# Shaping a minibinder's interface with excisionase

The target is excisionase, a small DNA-binding protein that helps integrated genetic elements leave a host chromosome.

Target sequence: MADRHLTMAQVAEILGTTERFPRRLVAERRIVFVKVGRHVRIPESALNAFIDANTVRPISDRRGSLRRAA

The binding site combines helices and loops, with an aromatic patch flanked by arginines. An 89-residue helical minibinder lies across it.

Starting design: SEKDELARKAGVSRDDFEMLLAIFRVLMLRGLSREEAKREIRRLFRDIRNGNFEEFTRYVVSPEFKEVRKREKGSKEDLEILREIVESL

Folding the sequences together gives this model.
Amino acid sequence: MADRHLTMAQVAEILGTTERFPRRLVAERRIVFVKVGRHVRIPESALNAFIDANTVRPISDRRGSLRRAA
Amino acid sequence: SEKDELARKAGVSRDDFEMLLAIFRVLMLRGLSREEAKREIRRLFRDIRNGNFEEFTRYVVSPEFKEVRKREKGSKEDLEILREIVESL
């Protein structure tokens, strides 16, 4: 299996951020992560899926999804 | 520094402030007018203060963001604009 498990530093480098950003994603449970001992790692596939999910959001929410009154 | 002071006044981390500077440049590169970009940045400041990082995250993971971050930081003009926004929050 070739799915690398990235450190916070590696994720930050890929995104162009400091490590604070991916640490917040983990703390808020907004990205899939695993624990390796006491260390948190992010599978490369999880990072790619996260980027995908956050890249394009067209206005396509109209199909009966409702304008829930609240 | 001025960035530290402005971040404190806005209620965001210095790091988030730096990222908002980069996002302002991204918006300008995408062709927004100055006023349109200012409105978006103001919204992002308020979002972050309220613990809402949804739109902020979308800008951070965009390909333009990494490109902007690779270059040297933004101009004093960009910082001036963010100062105006922070003082009106």

Initially, the binder's helix 4 covers target F21 and F50, helix 2 meets target T17, T18, R20 and F21, and helix 5 reaches the backbone of target I14 and G16. All structures and effects here are computed predictions, with nothing measured in a laboratory. Each variant is made from, and compared with, the working design, meaning the best design so far.

## The central helix and its neighbor

The first variant, R58E in helix 4, is expected to reduce affinity sharply. Binder R58 rests against target R57 despite their shared positive charge. Glutamate might seem a better partner, yet the variant has no reliable binding pose. Charge alone appears to be a poor guide here.

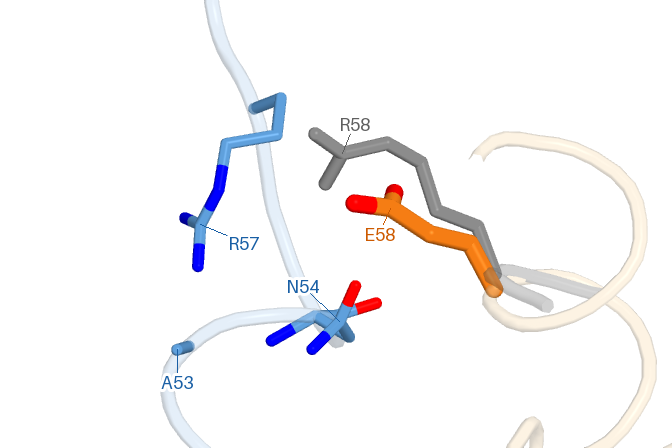
Binder R58E beside target A53, N54 and R57, with the old side chain gray, the new one orange and target residues blue. Here and below, any dashes link polar atoms that lie close in one sampled model; the discussion ignores those that don't recur across predictions.

Combining E54S and F56V also brings a large expected drop in affinity. In helix 4, E54 forms a salt bridge with target R30, and F56 lies against target F21. With the shorter side chains, the binder cannot be placed with confidence. Losing either contact could be responsible.

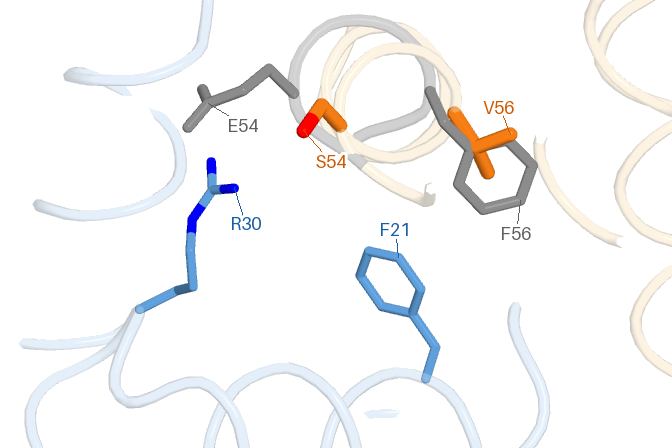
Binder E54S and F56V with target F21 and R30.

In helix 5, F65Y is expected to reduce affinity. The phenylalanine only grazes target L15, G16 and T17, and adding a hydroxyl leaves the pose uncertain. These light contacts offer no clear explanation.

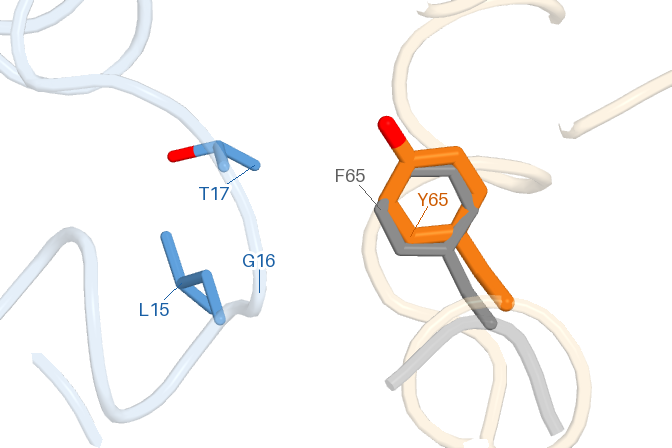
Binder F65Y near target L15, G16 and T17.

Expected affinity falls steeply with F53W and V60A, both in helix 4. F53 leans on target R24 and V60 on target F21, while the variant yields no dependable complex. Tryptophan may crowd its partner, or alanine may leave a gap over the aromatic patch.

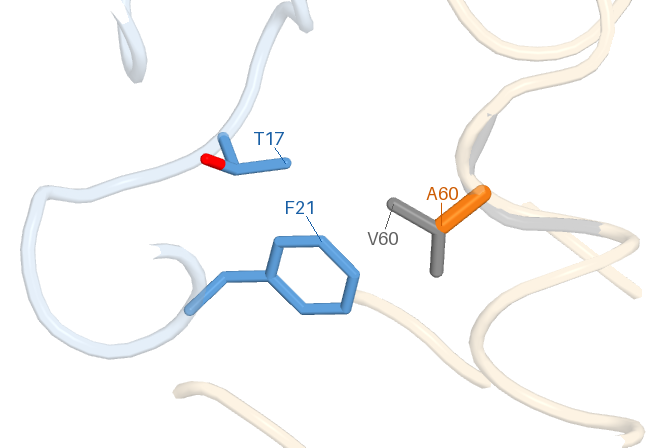
Binder V60A with target T17 and F21.

The pair F53D and E54P is likewise expected to reduce affinity greatly. It removes the ring against target R24 and the salt bridge to target R30, and no convincing pose emerges. Aspartate could in principle pair with the arginine, but it offers little packing surface, and proline may distort helix 4. The starting sequence remains the working design.

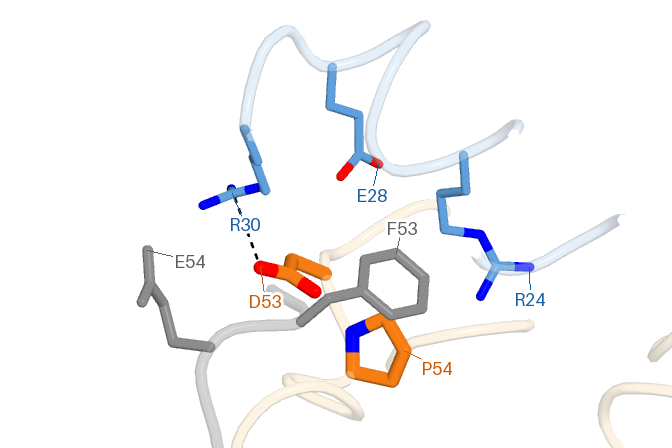
Binder F53D and E54P with target R24, E28 and R30.

## Facing the target's R57 loop

The replacement E55L is expected to enhance affinity, and it enters the working design. Neither side chain at this helix 4 position holds a steady contact with the target. Elsewhere, binder V61 gains contact with target T55, and binder E54 loses its salt bridge to target R30. The benefit may be indirect, perhaps through a small adjustment of the helix.

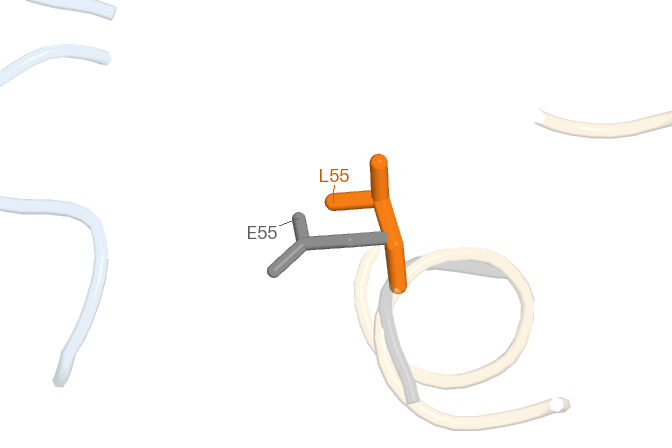
Binder E55L, with no target residue close enough to be drawn.

Together, M19L and R58Y are expected to enhance affinity greatly, and both are kept. Binder R58 lay against target N54 and near the like-charged R57, whereas Y58 extends along target T55, V56, R57 and P58. In helix 2, L19 keeps methionine's contact with target T17 but loses F21.

The pose shifts too. Binder E40 forms a salt bridge with target R57, although binder R43 brings a positive charge near it. A neutral ring lying along the loop is a plausible source of the gain, but the two replacements are not separated here.

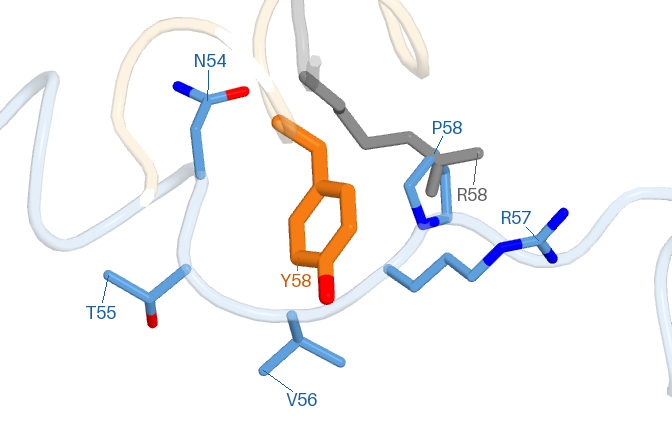
Binder R58Y with target N54, T55, V56, R57 and P58.

The reversal L55E is expected to reduce affinity severely. In the shifted pose, binder L55 sits against target R57 and P58, and with glutamate there is no trustworthy placement. This suggests that position 55 now supplies nonpolar packing that an opposite charge cannot replace.

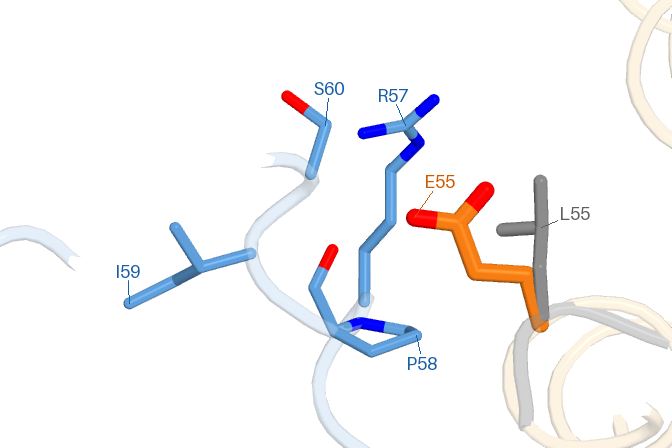
Binder L55E with target R57, P58, I59 and S60.

Making L55E and Y58R together also gives a large expected loss of affinity. Binder E55 has no lasting target contact, and R58 trades tyrosine's broad packing for a like-charge encounter with target R57. The salt bridge from binder E40 disappears as well. The binder seems to lose its hold on the loop, and the working design keeps L55 and Y58.

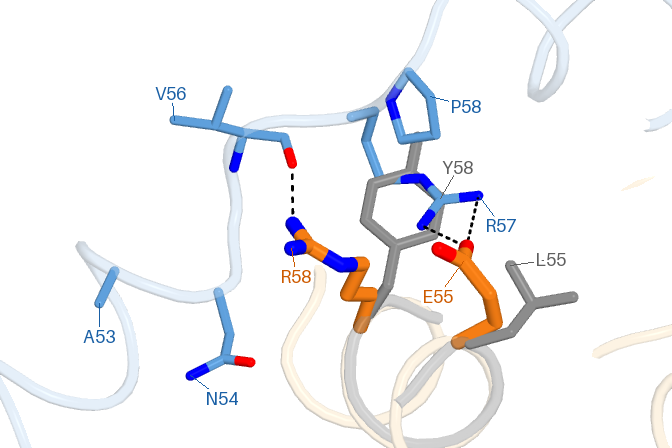
Binder L55E and Y58R with target N54, V56, R57 and P58.

## From helix 4 to the turn at target G16

A variant carrying T57V and R69L is expected to reduce affinity substantially. Binder T57 nestles among target F21, F50 and N54, while R69 in helix 5 donates a hydrogen bond to the backbone of target G16. The variant's pose is unresolved. Valine lacks threonine's hydroxyl and leucine cannot make arginine's bond, so either loss of polarity may matter.

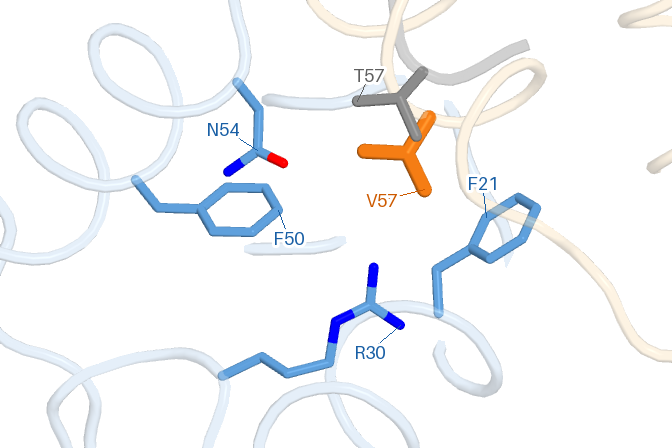
Binder T57V with target F21, R30, F50 and N54.

With L55M and F65Y, expected affinity is again much lower. Binder M55 retains target R57 and P58 and adds D61, while Y65 turns a glancing contact into a hydrogen bond to the backbone of target G16. However, binder K66 loses its bond and packing with target I14, and V61 loses target I51. The new contacts may come at the expense of better ones. F65Y was unfavorable alone, though methionine may contribute too.

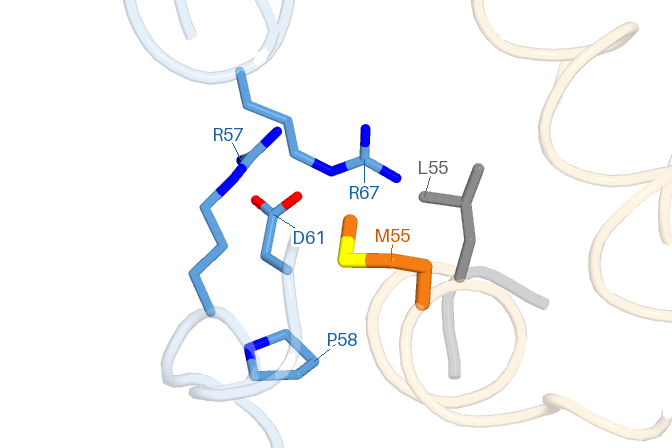
Binder L55M with target R57, P58, D61 and R67.

## The edge along target I14 to R20

The loop replacements S13M and K73A are expected to enhance affinity, and both join the working design. Binder M13 gives up serine's hydrogen bond to target R20 but still lies against it, and binder D15 gains a salt bridge to that arginine. Position 73 has no stable target contact before or after. Methionine may help orient the arginine toward the aspartate, although an indirect effect of alanine remains possible.

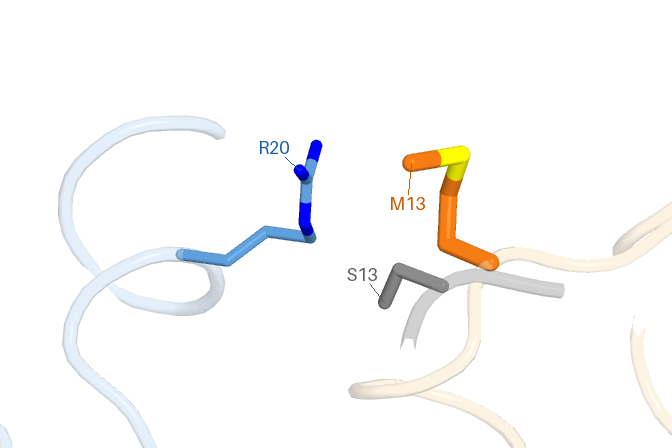
Binder S13M beside target R20.

Y59F with F65G is expected to reduce affinity dramatically. Binder Y59 in helix 4 only brushes target R57, and F65 skims target L15 through T17, yet the variant has no credible pose. Glycine may destabilize helix 5 or leave a cavity, which would suggest that lightly contacting residues can matter through the binder's own fold.

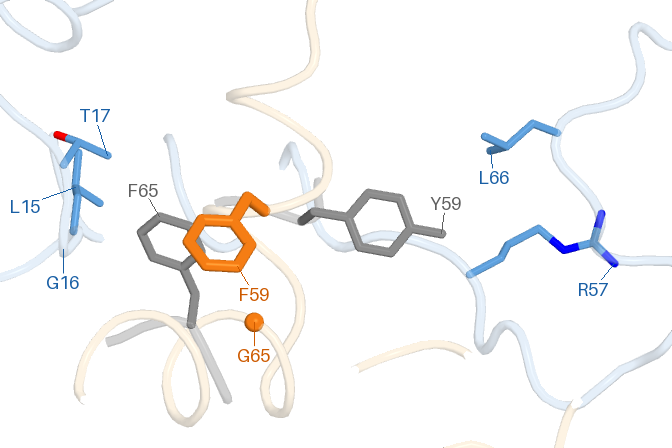
Binder Y59F and F65G with target L15, G16, T17 and R57.

On its own, R69T causes a large expected reduction in affinity. Like arginine, the threonine hydrogen-bonds to the backbone of target G16, and it also presses against that residue. The contacts do not explain the loss.

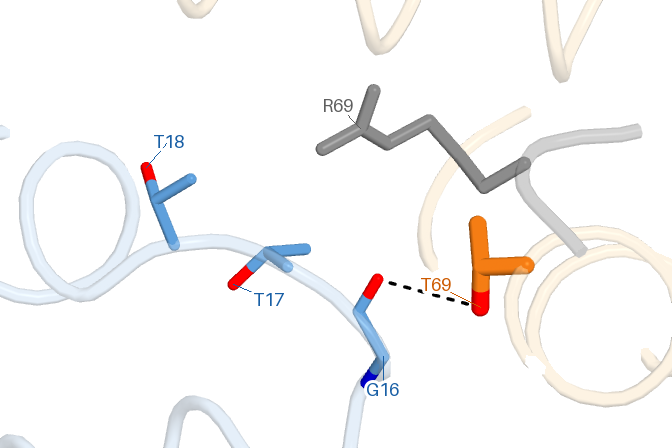
Binder R69T with target G16, T17 and T18.

Affinity is expected to drop far with F56Y and E64W. Binder Y56 still meets target F21, and position 64 in helix 5 makes no consistent contact in either form. Nearby packing rearranges: binder V61 gains target L15 and F21, while binder T57 loses target F21, K66 loses packing with target I14, and D15 loses packing with target R20. This may be a poorer fit overall, but neither replacement can be singled out.

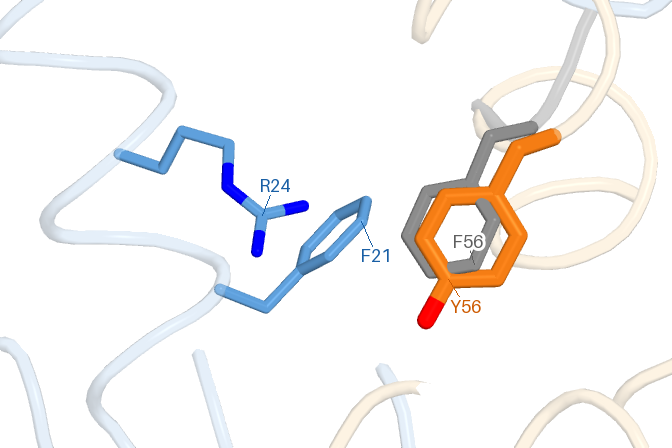
Binder F56Y with target F21 and R24.

The combination M13E and K66L is expected to leave affinity about unchanged, so the working design stays as it is. Binder E13 keeps the packing against target R20 and adds a salt bridge. Binder L66 loses lysine's hydrogen bond to target I14 and only skirts target E13 through G16. A gain may offset a loss, or both effects may be small.

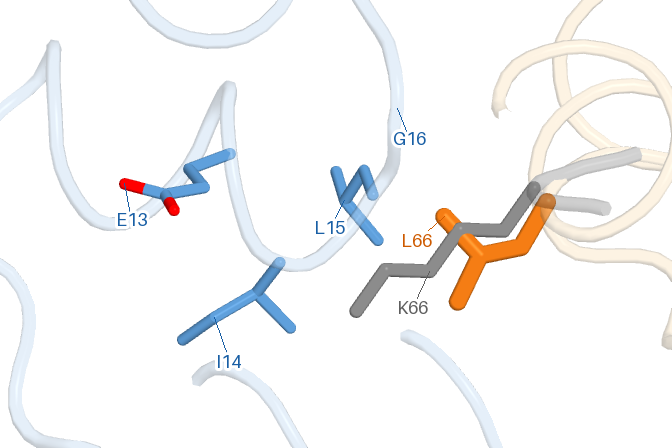
Binder K66L with target E13, I14, L15 and G16.

## The interface as a whole

The best design carries S13M, M19L, E55L, R58Y and K73A. Its modelled interface is confident, and its expected affinity is far higher than that of the start.

Final design: SEKDELARKAGVMRDDFELLLAIFRVLMLRGLSREEAKREIRRLFRDIRNGNFELFTYYVVSPEFKEVRKREAGSKEDLEILREIVESL

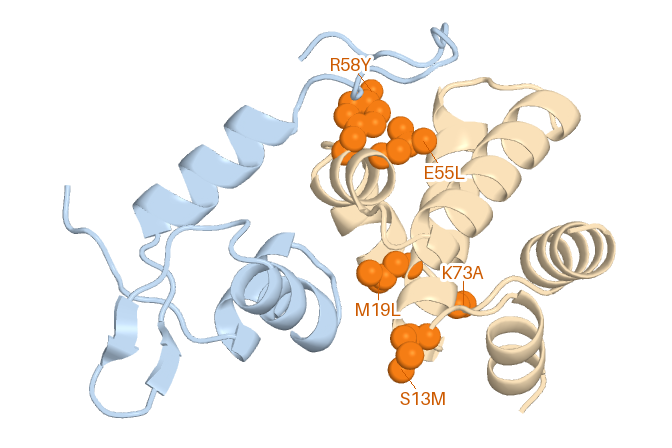
The whole final complex, with the target pale blue, the binder pale orange and side chains that differ from the start as orange spheres.

The predictions favor a helix 4 that fits closely over the target's aromatic patch. Binder F56, T57 and V60 surround target F21, with binder F53 against target R24 and V61 against target I51 and N54. At the target's R57 loop, they favor uncharged packing from leucine at binder position 55 and, probably, tyrosine at 58, while binder E40 supplies a countercharge.

Near target R20, the favored arrangement has binder D15 forming a salt bridge and a longer side chain at 13, either methionine or possibly glutamate. In helix 5, the predictions favor phenylalanine at 65 and arginine at 69, whereas K66 may be more tolerant of change.

They disfavor glutamate at binder positions 55 and 58, despite the nearby target arginine. They also disfavor variants that shrink the central hydrophobic side chains, add hydroxyls to F56 or F65, or put proline or glycine into the interface helices, although most of that evidence comes from paired replacements.